# Mutating a helical minibinder against a Tenacibaculum acetyltransferase

The chemical problem at this site is that exposed aromatic and aliphatic side chains lie among glutamates. A binder has to cover the greasy patches without stripping water from a carboxylate and offering nothing in return. The target is a GNAT family acetyltransferase from Tenacibaculum, and the binder is a 92-residue helical miniprotein.

Target sequence: MGTTIKELTDSKKYFNILSEEWKELITPVWQQHASSSNIYGLFLNNELIGGGILFSKMPPFATQFEKDNATLFEKGYLYLGYVWVRENHRNKGYASNFLTLLKNEHPNQKYWLTIEEENLRYFYEQNGFTVYAESENEYPKEWILTYNG

Starting binder: MTPREALEENRDLFEEKLREYAREEGIDLSDDEVRELIEAMASRLESVLGGLEVEIDEDDIDEIMERFVKYYVRFGKYLALLGVVYYFYKLL

Computed backbone of the complex, before any changes:
Amino acid sequence: MGTTIKELTDSKKYFNILSEEWKELITPVWQQHASSSNIYGLFLNNELIGGGILFSKMPPFATQFEKDNATLFEKGYLYLGYVWVRENHRNKGYASNFLTLLKNEHPNQKYWLTIEEENLRYFYEQNGFTVYAESENEYPKEWILTYNG
Amino acid sequence: MTPREALEENRDLFEEKLREYAREEGIDLSDDEVRELIEAMASRLESVLGGLEVEIDEDDIDEIMERFVKYYVRFGKYLALLGVVYYFYKLL
Repeated sequence: MGTTIKELTDSKKYFNILSEEWKELITPVWQQHASSSNIYGLFLNNELIGGGILFSKMPPFATQFEKDNATLFEKGYLYLGYVWVRENHRNKGYASNFLTLLKNEHPNQKYWLTIEEENLRYFYEQNGFTVYAESENEYPKEWILTYNG
Repeated sequence: MTPREALEENRDLFEEKLREYAREEGIDLSDDEVRELIEAMASRLESVLGGLEVEIDEDDIDEIMERFVKYYVRFGKYLALLGVVYYFYKLL
């Protein structure tokens, strides 16, 4: 299937594909983060089915483990957060497609992200990420992974 | 008290409500899974909102846990934990 990515300047379009609960959680804090963020939508046949957000500063509600690694921003990494595929399109490789398209759009950009599930570690490693750090005192355990461009 | 401390002071009720709403959603959580999820909430509250002060009551705990289970079933643990953090943040 043909997928594309597109930067979304209207955050409401991206938040609207999330559940009402998720939209309710993000909308009140988004204004504080909007100027340091770029939203990329994943489109399938002109339908917005997913995407992610690139942050040049700490994302909302960052954990202490994430805050402790904020120097990655100074090293040229963008935080990749809120990667999402609509429920009815999951488990069809679209998250990998999103990552591939993002890399093609920004061929020299470095990224970092945090996961809390060991299975996601395998997924991101297959997409060119490597483990940068593991938390010692966080529950759930967190891994920071980096993509070095 | 901090959000982590407020949870710890009411841990039994948080666990009771987790089991209650999980049963309503048709989820069979083991005792180990309940303990792990509650500890994940406590740890996340400490990590994100440590050092801040809140007061919560039984109605807050009921709402937190109903929303947590609904998010958890539909969207997984990450969004469910974010919802708990956000609820406490709004109480500040």

All structures and binding effects here are predictions from computer-generated interfaces, not measurements. Each variant is built on, and compared with, the best design so far, called the parent sequence.

## E39M, R74K and K77M

With E39M, R74K and K77M, the binder is predicted to bind much more strongly. Its Met39 lies against target Tyr139 and its Met77 against target Pro140, as the charged originals did. Methionine plausibly covers these rings at a lower desolvation cost. Binder Lys74 also forms a salt bridge with target Glu21, where Arg74 had no stable partner. The credit cannot be divided, and all three mutations enter the parent sequence.

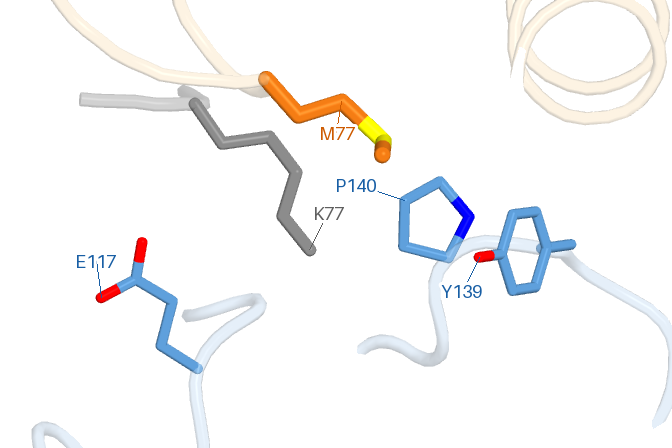
K77M near target Glu117, Tyr139 and Pro140, with the old side chain gray, the new one orange and target residues blue. These views use one predicted model apiece and draw its polar contacts as dashes; the text counts only contacts that most of the models share.

## Y71W, Y86R and Y89E

Y71W, Y86R and Y89E appear to impair predicted binding severely, leaving no reliable placement for the binder. In the parent sequence, Tyr71 hydrogen-bonds to target Glu24, Tyr86 covers target Leu25 and Pro28, and Tyr89 covers target Val29 and Phe61. Putting charges on that nonpolar surface is a likely cost, though the bulkier Trp71 may contribute.

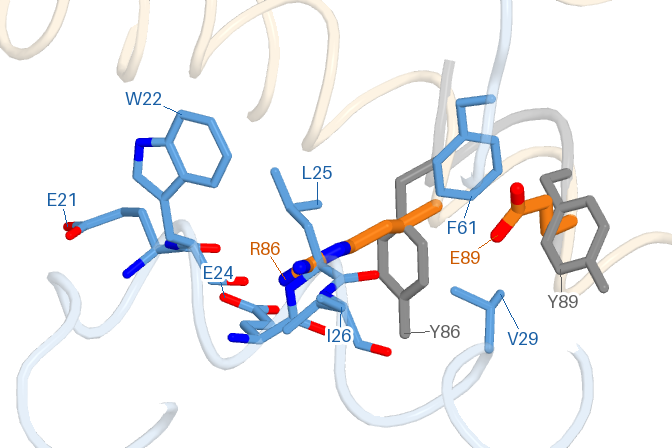
Y86R and Y89E overlaid on the parent pose, near target Leu25, Val29 and Phe61.

## S47D, V48L and L82A

The S47D, V48L and L82A variant is probably a far worse binder, and its position is uncertain. Binder Ser47 and Val48 normally hydrogen-bond with target Gln64 and Lys67, respectively, while Leu82 rests on target Leu25 and Phe61. Aspartate and leucine may fit this close approach poorly, and alanine would leave hydrophobic surface uncovered.

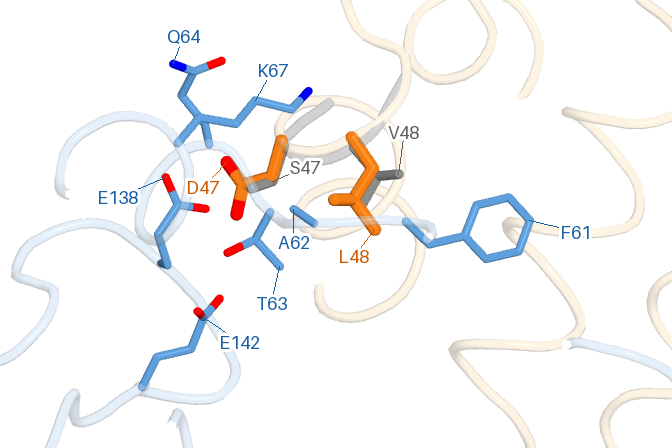
S47D and V48L overlaid on the parent pose, beside target Phe61, Thr63, Gln64 and Lys67.

## R44L, F75I and L81M

Following R44L, F75I and L81M, the modelled complex shows greatly impaired binding and no dependable geometry. Leucine cannot reproduce the salt bridge from binder Arg44 to target Glu116, which is one plausible cause. The other mutations alter side chains that touch target Ser19 and Glu21 (Phe75) and target Pro140 (Leu81).

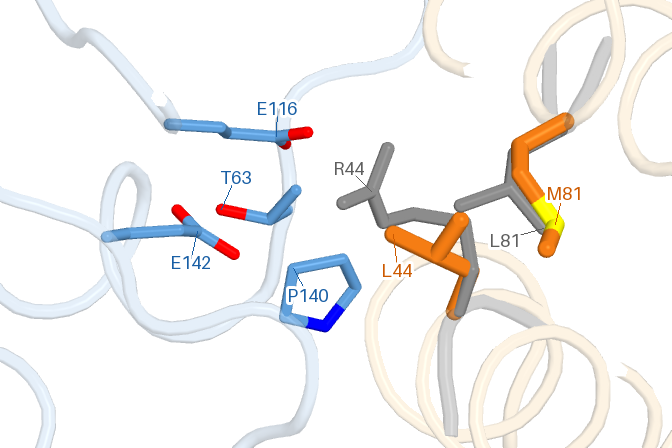
R44L and L81M overlaid on the parent pose, near target Thr63, Glu116 and Pro140.

## M77R and L79N

Combining M77R and L79N is likely a major setback, with no convincing bound arrangement. Binder Met77 sits against target Pro140, and Leu79 against target Trp22 and Leu25. Both mutations put polar groups where hydrophobic contacts were.

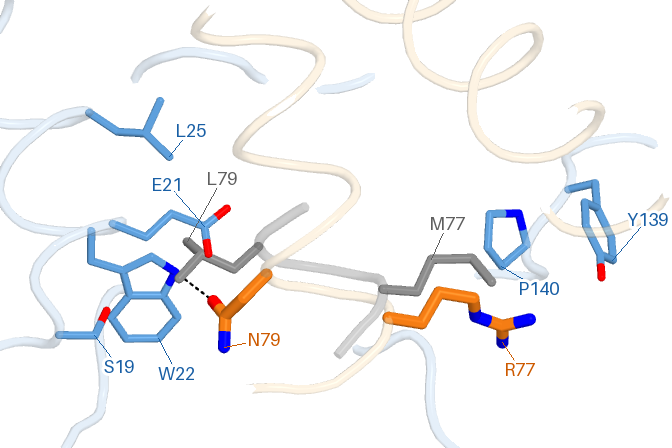
L79N and M77R with target Trp22, Leu25, Tyr139 and Pro140.

## Y71K, F75W and V85M

Against the target, the Y71K, F75W and V85M form is predicted to perform far worse than the parent sequence. It cannot be placed with confidence. Larger side chains might crowd target Ser19 and Glu21 (Trp75) or target Phe61 (Met85). Lysine at 71 should suit the nearby glutamates, so charge alone does not explain the loss.

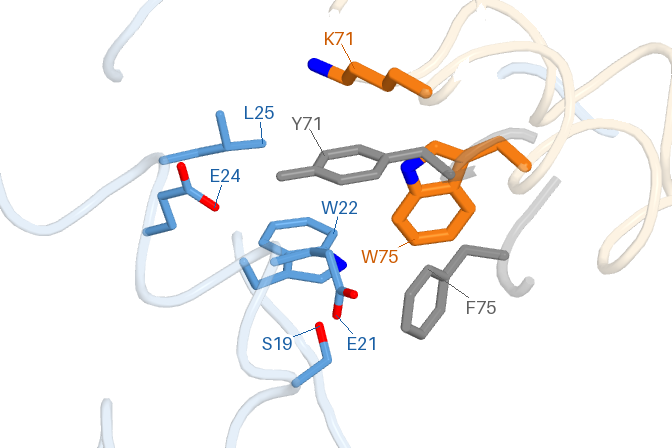
Y71K and F75W overlaid on the parent pose, near target Ser19, Glu21 and Glu24.

## E36D, F75V and V85T

If the binder takes E36D, F75V and V85T, it is expected to bind much less strongly, and its orientation is unresolved. Its Glu36 only grazes target Tyr139, so shortening it looks mild. Val75 removes a ring beside target Glu21, and Thr85 brings a hydroxyl to target Phe61, where valine's methyl is probably more welcome.

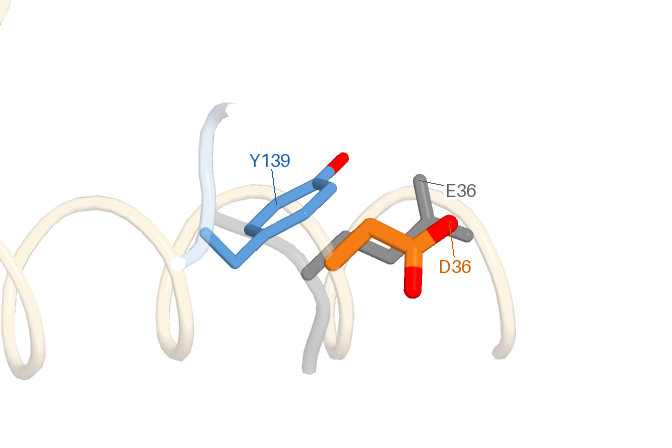
E36D beside target Tyr139.

## Y71R and L79N

Y71R with L79N appears to weaken modelled binding sharply. Binder Arg71 trades tyrosine's hydrogen bond to target Glu24 for a salt bridge, which is reasonable chemistry. However, Asn79 touches target Glu21 instead of Trp22 and Leu25, and binder Leu82 loses target Phe61. L79N has now featured in two losing variants, so lost hydrophobic cover is the stronger suspect.

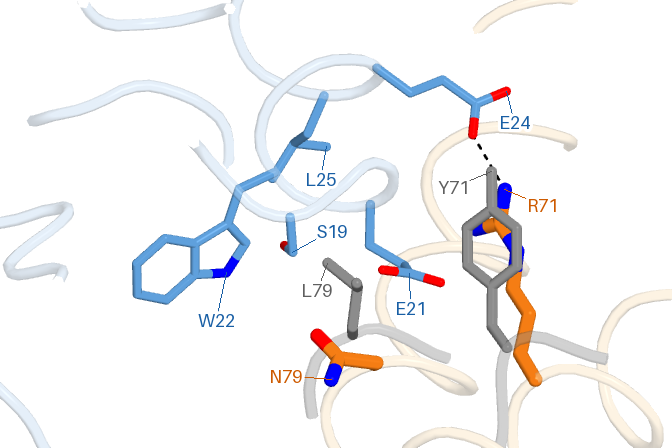
Y71R and L79N among target Glu21, Trp22, Glu24 and Leu25.

## E36R, S47A and F75L

The E36R, S47A and F75L variant probably binds far more weakly, with no trustworthy model of the complex. Alanine lacks the hydroxyl that binder Ser47 offers the backbone of target Gln64. That may matter, but the charge reversal near target Tyr139 and the ring lost near target Glu21 confound it.

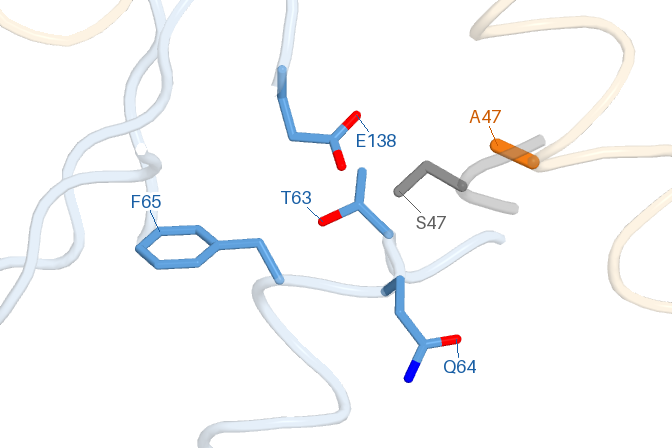
S47A overlaid on the parent pose, beside target Thr63, Gln64 and Phe65.

## E36M and V48I

After E36M and V48I, predicted binding falls steeply and the docking becomes unreliable. Binder position 36 is peripheral, whereas Val48 nestles against target Phe61 and Thr63. An extra carbon may be too much there, although the contacts do not readily explain so large an effect.

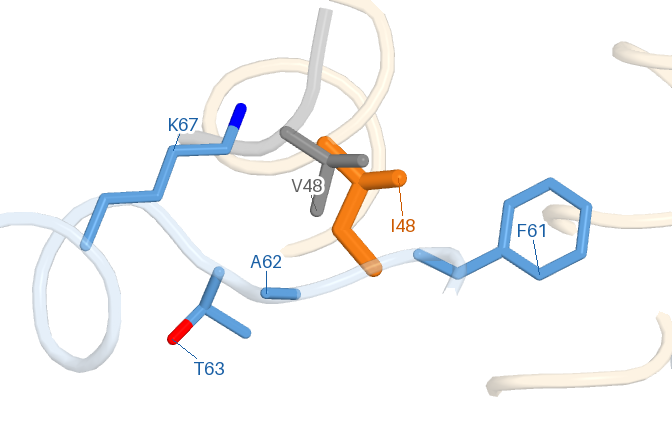
V48I next to target Phe61, Ala62, Thr63 and Lys67.

## E36M and K74E

E36M with K74E is likely a large step backward. Binder Met36 and Met77 gain contact with target Tyr139, while Ser47 loses target Thr63. Glu74 gives up the salt bridge to target Glu21 and finds no lasting partner. Repulsion between carboxylates is the natural reading, though E36M is not cleared.

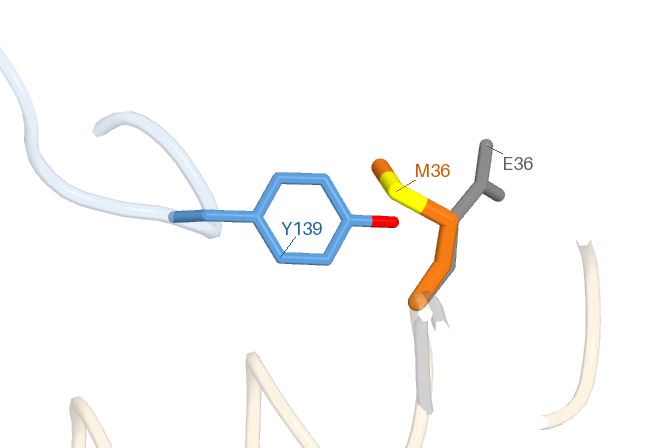
E36M beside target Tyr139.

## S43N, Y71F and Y78R

The S43N, Y71F and Y78R form is predicted to outperform the parent sequence. Binder Tyr78 lay against target Trp22 and Glu116, whereas Arg78 forms salt bridges with target Glu66 and Glu116 and hydrogen-bonds to target Tyr79. A long cation seems well suited to this acidic recess. Asn43 keeps serine's hydrogen bond to the target Tyr139 backbone, and Phe71 gives up the bond to target Glu24 but reaches Trp22.

The binder also shifts, losing the backbone hydrogen bonds of its Ser47 and Val48, so no single mutation owns the gain. All three are carried forward.

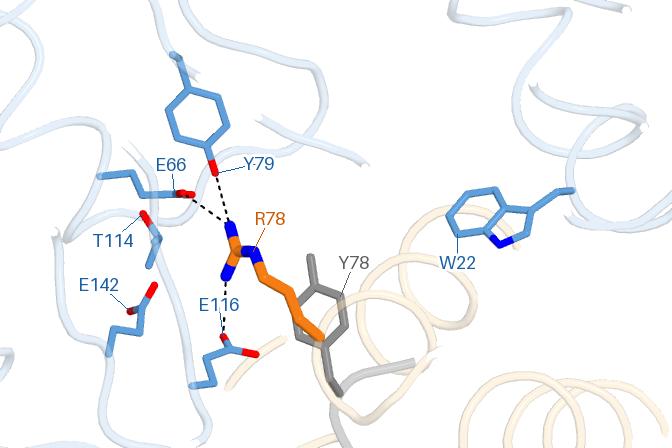
Y78R among target Trp22, Glu66, Tyr79, Thr114 and Glu116.

## K74W, R78Y and Y86W

With K74W, R78Y and Y86W, the binder is expected to bind far less strongly and has no well-defined position. Reverting its Arg78 forfeits the new salt bridges. Tryptophan may also be too large to replace Tyr86, now tucked among target Trp22, Leu25, Ile26, Val29 and Phe61. Trp74 removes another positive charge.

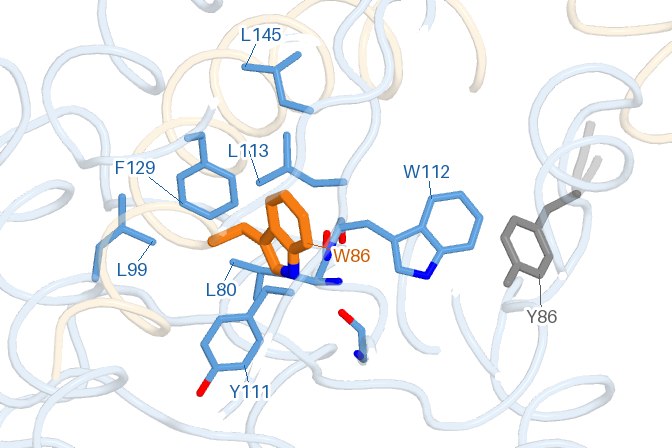
Y86W overlaid on the parent pose, with target Leu78, Leu80, Trp112 and Leu113.

## F75L, R78Q and L81P

F75L, R78Q and L81P appear to damage predicted binding badly, and no credible complex emerges. Neutral Gln78 cannot form ion pairs with target Glu66 and Glu116, and Pro81 probably distorts the binder's fourth helix. Leu75 replaces a ring that, in this pose, meets target Leu18, Trp22 and Trp84.

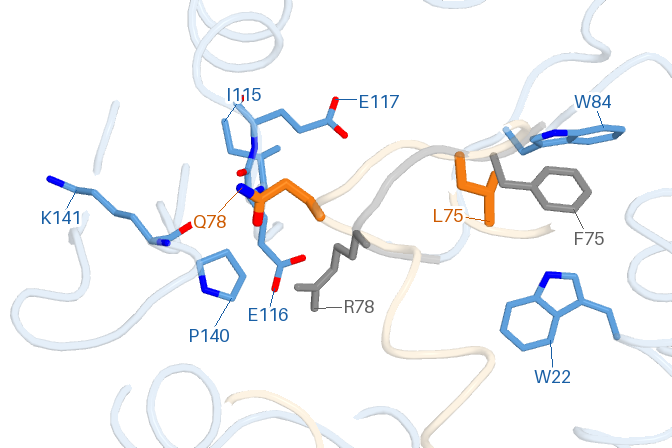
R78Q and F75L overlaid on the parent pose, near target Trp22, Trp84 and Glu116.

## E36K, V73M and Y89L

The E36K, V73M and Y89L variant is probably a worse binder. Its Lys36 still touches target Tyr139, and Met73 loses only valine's marginal contact with target Arg90. Leu89 keeps target Phe61 but no longer reaches Val29, and binder Leu49 also loses Phe61. Thinner coverage of this patch may explain the decline.

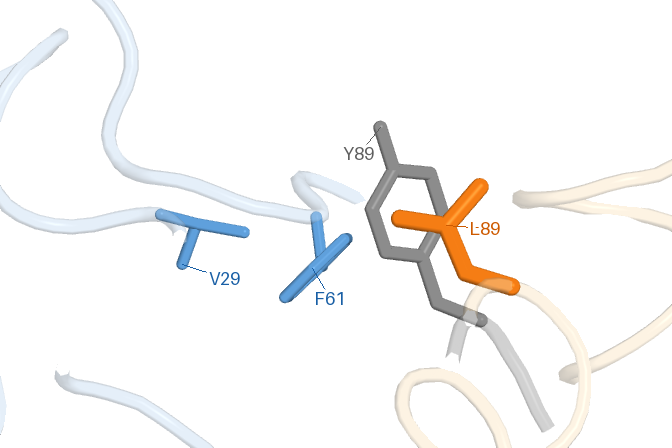
Y89L beside target Val29 and Phe61.

## F71R and F75G

Following F71R and F75G, the complex shows much improved predicted binding, and both mutations join the parent sequence. Binder Arg71 leaves phenylalanine's contacts with target Glu21 and Trp22 for a salt bridge with Glu24. Gly75 makes no persistent contact. The binder shifts again, restoring the backbone hydrogen bonds from its Ser47 and Val48 to target Gln64 and Lys67.

Removing the side chain at 75 may let the helices settle in a way that the other hydrophobic replacements did not, but glycine is never tried alone. Arg71 also appeared in a losing variant with L79N, a reminder that a loss does not condemn every mutation in it.

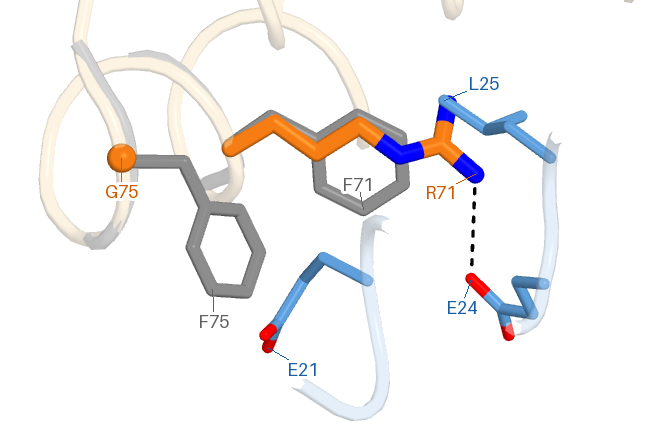
F71R and F75G near target Glu21, Glu24 and Leu25, with the earlier binder overlaid on the new pose.

## S47I, K74R and Y89R

The set S47I, K74R and Y89R is likely a severe setback, with the binding mode left in doubt. Ile47 puts bulk where serine hydrogen-bonds to the target Gln64 backbone. Arg89 replaces a tyrosine that covers target Phe61 and bonds to Gln32. Arg74 keeps the charge but may not pair with target Glu21 as lysine does.

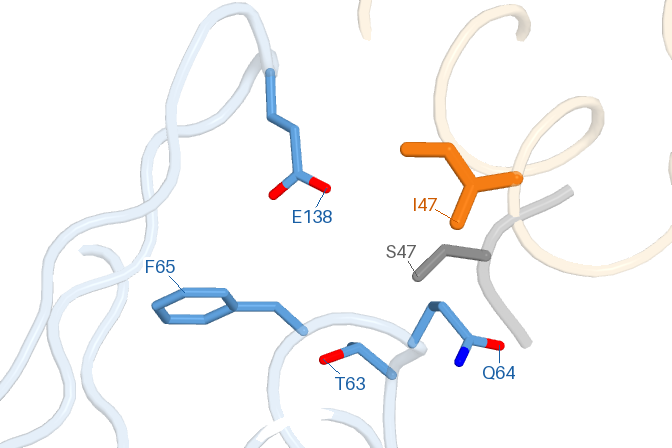
S47I overlaid on the parent pose, beside target Thr63, Gln64 and Phe65.

## The best design

The F71R and F75G variant is the best overall, with a confidently modelled interface and far better predicted binding than the start. Relative to the starting binder, it carries E39M, S43N, Y71R, R74K, F75G, K77M and Y78R.

Final binder: MTPREALEENRDLFEEKLREYAREEGIDLSDDEVRELIMAMANRLESVLGGLEVEIDEDDIDEIMERFVKRYVKGGMRLALLGVVYYFYKLL

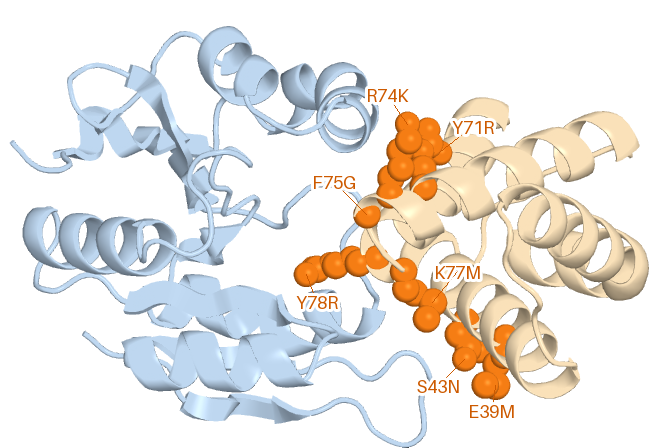
The final complex, with the target pale blue, the binder pale orange and the mutated side chains as orange spheres.

## What this target wants

The predictions favor a hydrophobic center flanked by cations, though no mutation is tested alone. Binder Val48, Leu79, Leu82, Val85, Tyr86 and Tyr89 cover the target patch around Trp22, Leu25, Pro28 and Phe61. Binder Met39, Ala40, Met77 and Leu81 give target Tyr139 and Pro140 nonpolar partners.

Around these patches, the favored designs meet target Glu116 with Arg44 and Arg78, Glu24 with Arg71, and Glu21 with Lys74. Small polar residues, binder Asn43 and Ser47, hydrogen-bond to the target backbone, and the best design has glycine at 75.

The predictions disfavor variants that add charge or polarity to the hydrophobic center, enlarge binder positions 47 or 48, strip the positive charge from 44, 74 or 78, or put proline in the fourth helix.